A binder for this site on the bacterial biotin carboxyl carrier protein subunit of acetyl-CoA carboxylase faces a mixed surface. Small, mostly nonpolar residues on strands and loops offer little to grip, and both acidic and basic side chains lie beside them. The binder here is a nanobody, and numbering runs sequentially along each chain, without an antibody numbering scheme. All structures and outcomes are computed predictions, and real binding may differ.

Target: MSIEIESPMPGTVQEIFVTVGDRLDADEQIIVLEAMKMEHSIFTPAEGVVTDVLVEEDQKVEARQVLVLLESPE

Starting nanobody: EVQLVESGGGLVQAGGSLRLFCAASGFTVSDYAIAWLRQAPGKRREWVALILDDGDTFYADSVKDRFTISRDNAKNTVSLQMNSLKPEDTAIYFCARHSRNEETLWGQGTQVTVSS

Co-folded model of the target and the binder:
């Protein structure tokens, strides 16, 4: 099952905590965004394996831009 | 020196098959997550398939059931068997090594062209 983890708002990627191949549990932190002079943590909604990371640190992103792809074994 | 080299690309008619190889030097492929990605002209690079160090495999929806990633530890290679090829599969195909504390290592890519 393929899961796209999107940015909820425009912002700048401040930190990325995951790489391709990481196995994650639900609700793990994957990215911190800076938006409106505040930090916003992005969490995975489900367990799975990171199959792609589509952004880099310091990159500006739009609302609904896909940040990370996750694949659930089930 | 660590290196990935892709090979096996070429021109093939739609419905045909092709097998790509990714040869690793300077490290052991079974210690890492190895991915195939592709980039078509004018498009963003997209992931295609992933094999983990434990041998588990994952595929993008667009290639599922048509492509198979595999690893040959004796030859230190990862391969991508591509069946039922479509013109939409035309791209430069790259293999990549992922690691938690190192930058991703990329190959230079191999061209696959699928004609109708």
């Amino acid at each position: 099952m393929s899961i796209e983890i999107e940015s909820p708002m425009p912002g700048t990627v401040q930190e990325i905590f995951v790489t391709v191949g990481d196995r994650l549990d639900a609700d793990e932190q994957i990215i911190v965004l800076e938006a409106m002079k505040m930090e916003h943590s992005i969490f995975t909604p489900a367990e799975g394996v990171v199959t792609d990371v589509l952004v880099e640190e310091d990159q500006k992103v739009e609302a609904r831009q896909v940040l990370v792809l996750l694949e659930s074994p089930e | 020196e660590v290196q990935l080299v892709e090979s096996g690309g070429g021109l093939v008619q739609a419905g045909g098959s092709l097998r790509l190889f990714c040869a690793a030097s300077g490290f052991t492929v079974s210690d890492y997550a190895i991915a195939w990605l592709r980039q078509a002209p004018g498009k963003r690079r997209e992931w295609v398939a992933l094999i983990l160090d434990d041998g588990d495999t994952f595929y993008a929806d667009s290639v599922k059931d048509r492509f198979t990633i595999s690893r040959d530890n004796a030859k230190n290679t990862v391969s991508l068997q591509m069946n039922s090829l479509k013109p939409e599969d035309t791209a430069i195909y790259f293999c990549a090594r992922h690691s938690r504390n190192e930058e991703t290592l990329w190959g230079q890519g191999t061209q696959v062209t699928v004609s109708s």

In the starting model, the binder's framework Trp47 rests against target Thr51 and Asp52. In CDR2, Leu50 covers target Val20 and Thr51, Leu52 meets target Gly21 and Val49, Phe58 lies on target Val49 and Glu71, and Asp54 and Asp56 form salt bridges with target Arg23. In CDR3, His98 leans on target Val20 and Arg100 pairs with target Asp22. Each mutant is made from, and compared with, the parent sequence, meaning the best design so far.

Leu52Tyr + Arg100Glu in the binder is predicted to weaken binding greatly. Tyrosine puts a large ring where leucine fits against target Gly21 and Val49, and glutamate turns the bridge to target Asp22 into a meeting of like charges. The mutant has no reliable placement on the target, so crowding and repulsion are inferences.

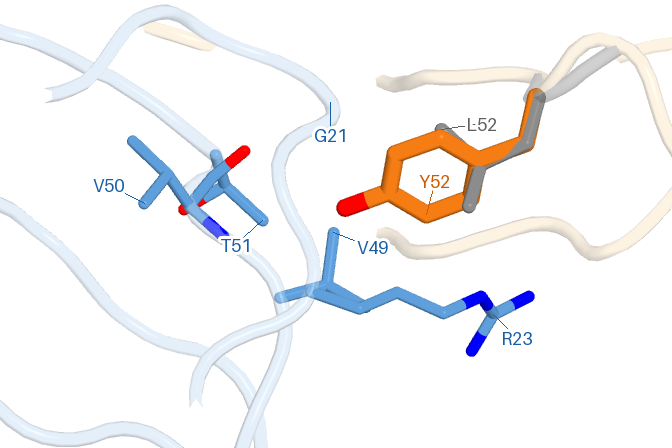
Binder Leu52Tyr overlaid on the parent pose, with the old side chain gray, the new one orange, and target residues including Gly21 and Val49 blue. The close-ups each come from a single predicted structure, whose polar contacts are dashed; the discussion ignores those that don't recur across predictions.

If the binder is given Phe58Trp + Ser99Gln, it is expected to bind far worse. Both side chains grow, one from a packed position on target Val49 and Glu71, the other from a glancing contact with target Thr19. The bulk may not fit, but the complex is too uncertain to tell.

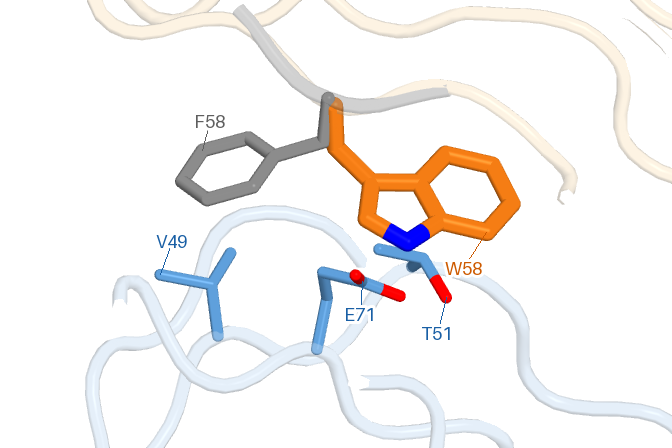
Binder Phe58Trp overlaid on the parent pose near target Val49, Thr51 and Glu71.

With Asp56Trp + Phe58Tyr, the binder likely ranks far below the parent sequence. A bulky indole replaces a carboxylate paired with target Arg23, and the ring over target Val49 gains a hydroxyl that could be costly to bury. No dependable pose emerges to test either explanation.

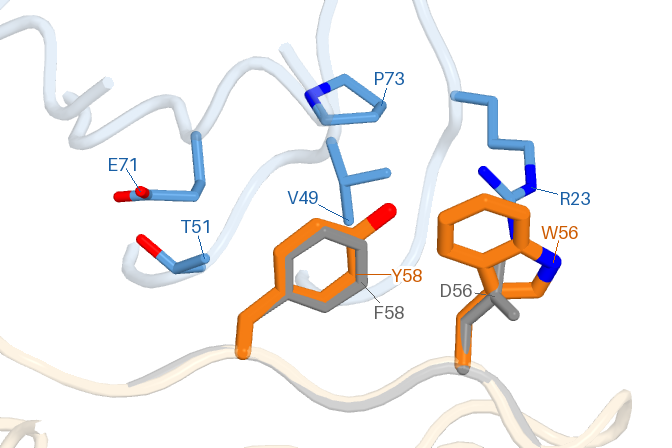
Binder Asp56Trp + Phe58Tyr overlaid on the parent pose near target Arg23, Val49 and Glu71.

Ala33Leu + Asp54Glu is expected to weaken binding sharply. Ala33, in CDR1, only grazes target Val20 and Gly21, and there may be no room for leucine. Glutamate keeps the charge facing target Arg23, though its extra carbon could misalign the bridge. The new contacts are unresolved.

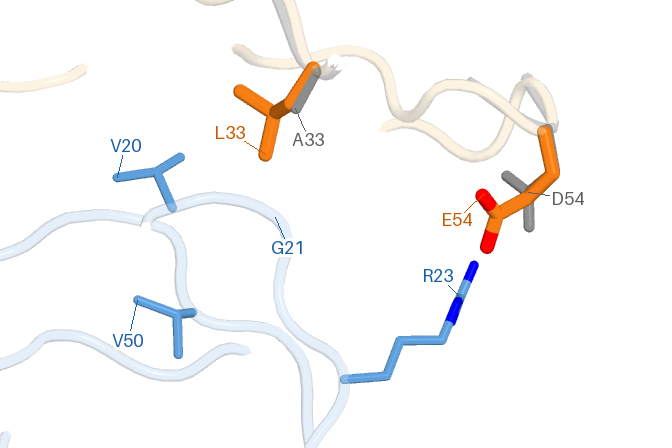
Binder Ala33Leu + Asp54Glu overlaid on the parent pose near target Val20, Gly21 and Arg23.

Given Asp54Leu + Phe58His, the binder is predicted to bind much worse. Leucine cannot form a salt bridge with target Arg23, and histidine offers target Val49 a smaller, more polar ring. Either loss could explain why the mutant finds no clear binding position.

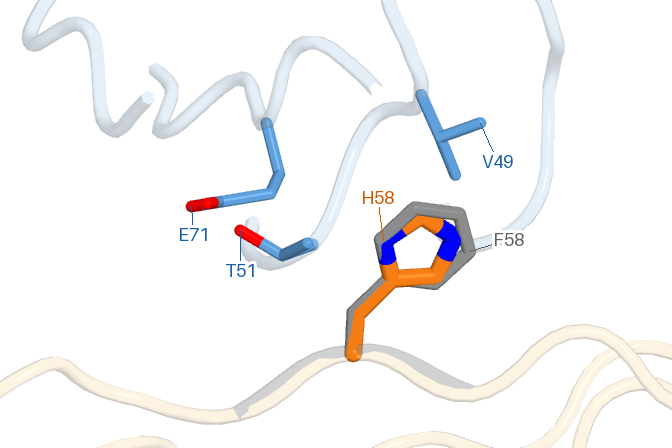
Binder Phe58His overlaid on the parent pose near target Val49, Thr51 and Glu71.

With Asp56Tyr + Arg100Asn, the binder likely ranks below the parent sequence. Neutral residues replace charged partners of target Arg23 and Asp22, and asparagine also lacks arginine's reach. Lost charge pairing may contribute, although the mutant's placement is uncertain.

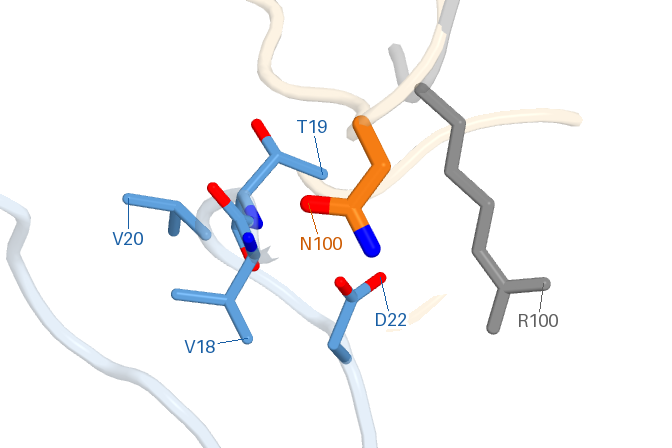
Binder Arg100Asn overlaid on the parent pose near target Thr19, Val20 and Asp22.

The CDR2 pair Leu50His + Phe58Leu is predicted to weaken binding severely. A polar ring replaces the leucine on target Val20 and Thr51, while the flat aromatic face over target Val49 disappears. Poorer nonpolar packing is plausible, with no trustworthy pose to confirm it.

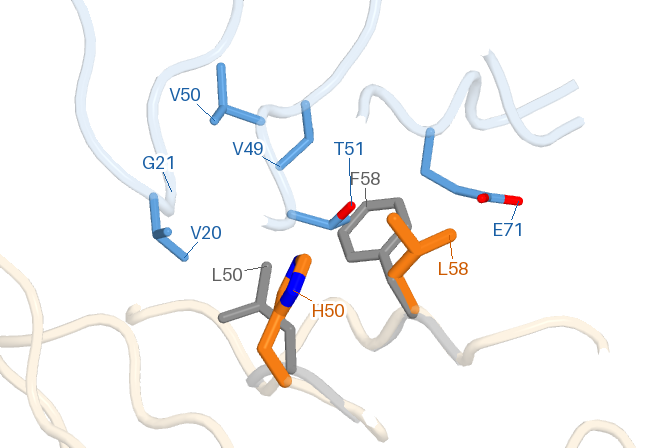
Binder Leu50His + Phe58Leu overlaid on the parent pose near target Val20, Val49 and Thr51.

If the binder receives Asp56Ala + Phe58Leu, it is predicted to bind worse. Ala56 gives up the salt bridge and only brushes target Arg23. Leu58 still sits against target Val49 and Glu71, perhaps less fully than a phenyl ring does. This mutant alone cannot separate the two effects.

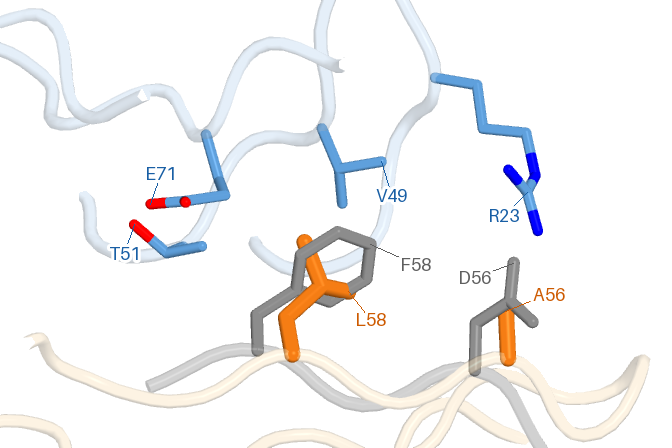
Binder Asp56Ala + Phe58Leu beside target Arg23, Val49 and Glu71.

With Asp56Ala + Glu103Pro, the binder likely ranks above the parent sequence. Ala56 again trades its bridge for a faint contact with target Arg23, and position 103 makes no lasting target contact before or after, so the contacts do not explain the gain. Binder Asp54 may be partner enough for that arginine, and proline may stiffen CDR3. The contrast with the previous mutant suggests that Leu58 hurts, Pro103 helps, or both. Asp56Ala + Glu103Pro is carried into the parent sequence.

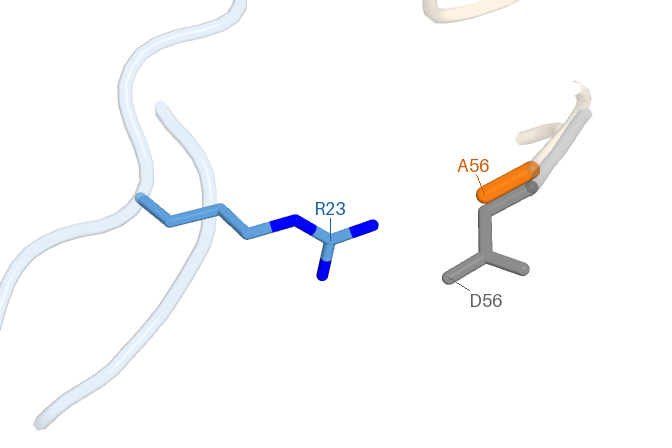
Binder Asp56Ala beside target Arg23.

Tyr59Thr + Arg100Tyr is computed to weaken binding greatly. Tyr59 only skims target Glu71, whereas Arg100 gives target Asp22 a positive partner that tyrosine cannot replace. The lost charge is the readier explanation, but the pose is unresolved and threonine could also disturb CDR2.

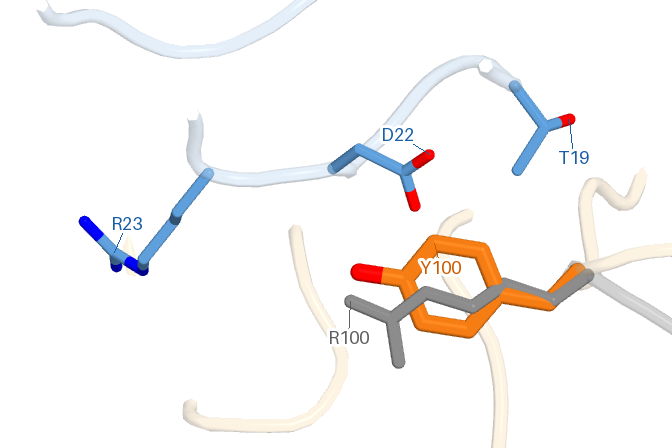
Binder Arg100Tyr overlaid on the parent pose near target Thr19, Asp22 and Arg23.

If the binder is given Leu50Ser + Asp54Asn, it is expected to bind far worse. Serine removes most of the hydrocarbon covering target Val20 and Thr51. Asparagine keeps aspartate's shape without its charge, which, with Ala56 in place, presumably leaves target Arg23 without a salt bridge to the binder. No convincing complex is modelled.

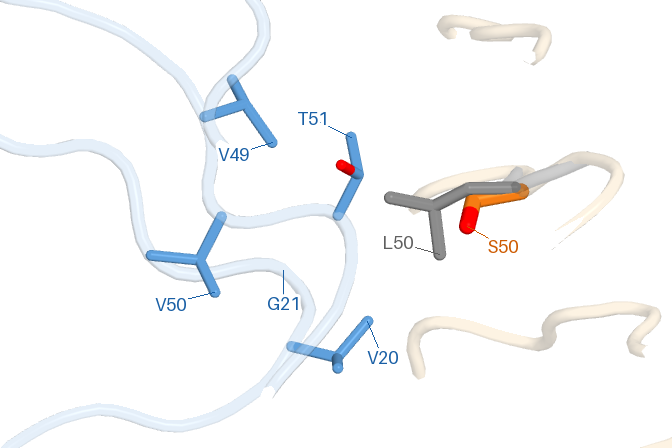
Binder Leu50Ser overlaid on the parent pose near target Val20, Gly21 and Thr51.

With Ile34Val + Asn101Arg, the binder likely outranks the parent sequence. Neither position holds a steady contact with the target before or after, so any reason is conjecture. The smaller valine may adjust packing beneath CDR1, and arginine may suit the target's overall negative charge from a distance. Both changes join the parent sequence.

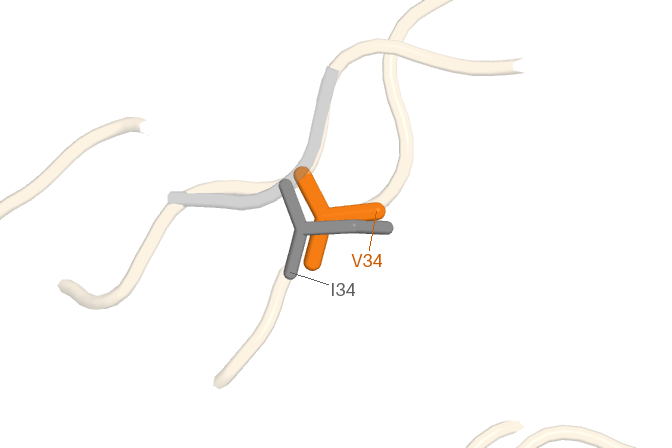
Binder Ile34Val, with no target residue near enough to draw.

Ala33Pro + Ser99Phe is predicted to weaken binding sharply. Pro33 presses on target Gly21 where alanine only grazes it, and binder Leu52 regains a contact with target Val49 that the current parent lacks. Phe99, like serine, scarcely reaches target Thr19. The added packing does not explain the loss, which might come from a strained CDR1 backbone or an exposed phenyl ring.

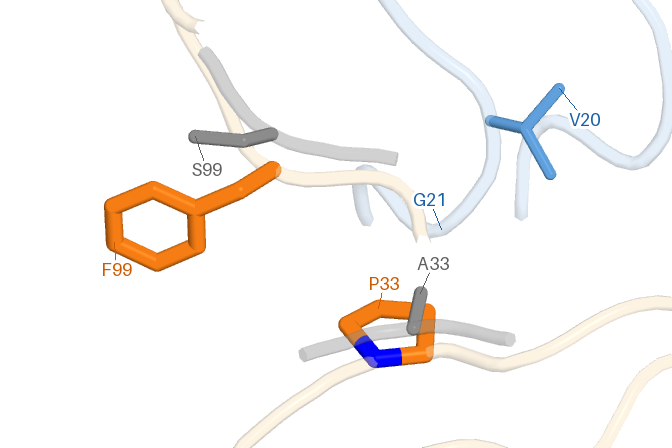
Binder Ala33Pro + Ser99Phe with target Val20 and Gly21.

Given Leu52Ser + Ser99Asn, the binder is predicted to bind much worse. Leu52 covers target Gly21, whose lack of a side chain leaves room that serine probably cannot fill. Asparagine also enlarges the residue beside target Thr19. Without a reliable pose, neither change can be singled out.

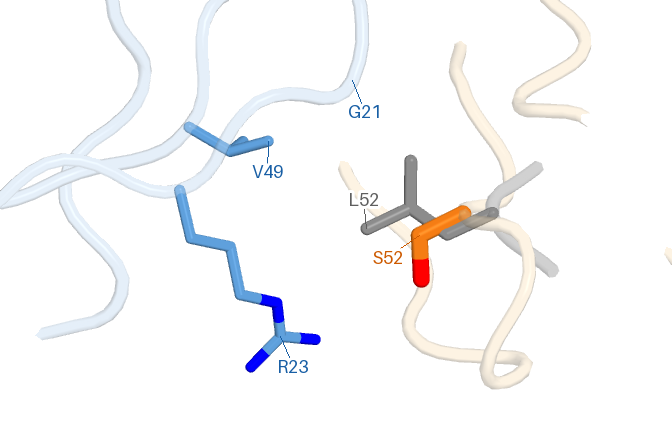
Binder Leu52Ser with target Gly21, Arg23 and Val49.

With the reversions Val34Ile + Ala56Asp, the binder likely ranks below the parent sequence. Asp56 restores its salt bridge to target Arg23, while position 34 still has no steady target contact. The bridge may not repay the cost of removing water from another carboxylate near binder Asp54, or isoleucine may fit less well inside the nanobody.

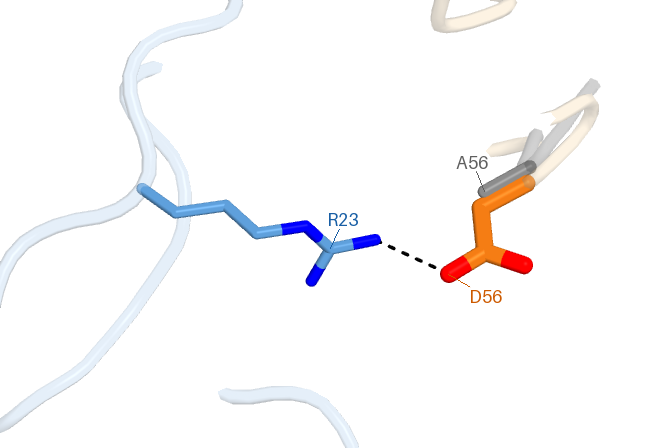
Binder Ala56Asp beside target Arg23.

Phe58Tyr + His98Asn is expected to weaken binding greatly. Tyr58 keeps the packing on target Val49 and Glu71, Asn98 stays against target Val20, and binder Leu52 picks up target Val49, so the contacts alone give no reason. The hydroxyl may be poorly accommodated, or the amide may cover valine less well than histidine's ring.

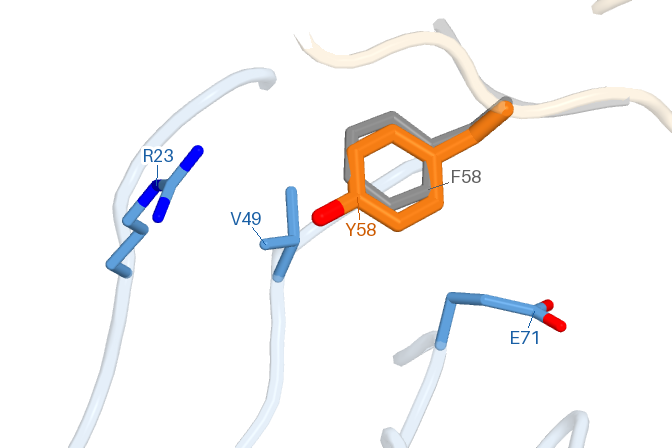
Binder Phe58Tyr beside target Arg23, Val49 and Glu71.

The best design overall carries Ile34Val + Asp56Ala + Asn101Arg + Glu103Pro. It is predicted to bind far better than the starting nanobody, and its interface is modelled with moderate confidence.

Final nanobody: EVQLVESGGGLVQAGGSLRLFCAASGFTVSDYAVAWLRQAPGKRREWVALILDDGATFYADSVKDRFTISRDNAKNTVSLQMNSLKPEDTAIYFCARHSRREPTLWGQGTQVTVSS

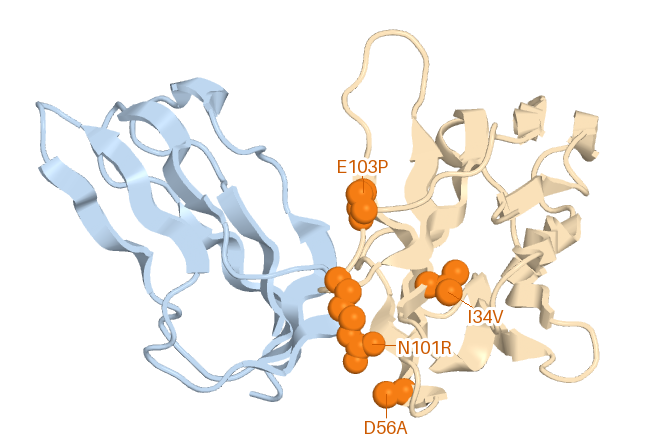
The final complex, with the target pale blue, the binder pale orange, and side chains that differ from the start as orange spheres.

For this target, the predictions favor a closely fitted nonpolar patch with a complementary charge for each of target Asp22 and Arg23. The patch uses binder leucines at 50 and 52 over target Val20, Thr51 and Gly21, a plain phenyl ring at 58 over target Val49 and Glu71, and histidine at 98 against target Val20. Binder Trp47 adds packing on target Thr51 and Asp52 but is never varied. The favored charges are a short acid at binder position 54 and a long, positive arginine at 100.

The predicted gains come from outside this core, with alanine at binder position 56 alongside proline at 103, and valine at 34 alongside arginine at 101. Because every mutant pairs two changes, each preference for a single position remains an inference. The predictions disfavor mutants that resize the packing residues or make them more polar, lengthen or neutralize binder Asp54, remove the positive charge at 100, or put larger residues at 33 and 99, even when the modelled complex gains contacts.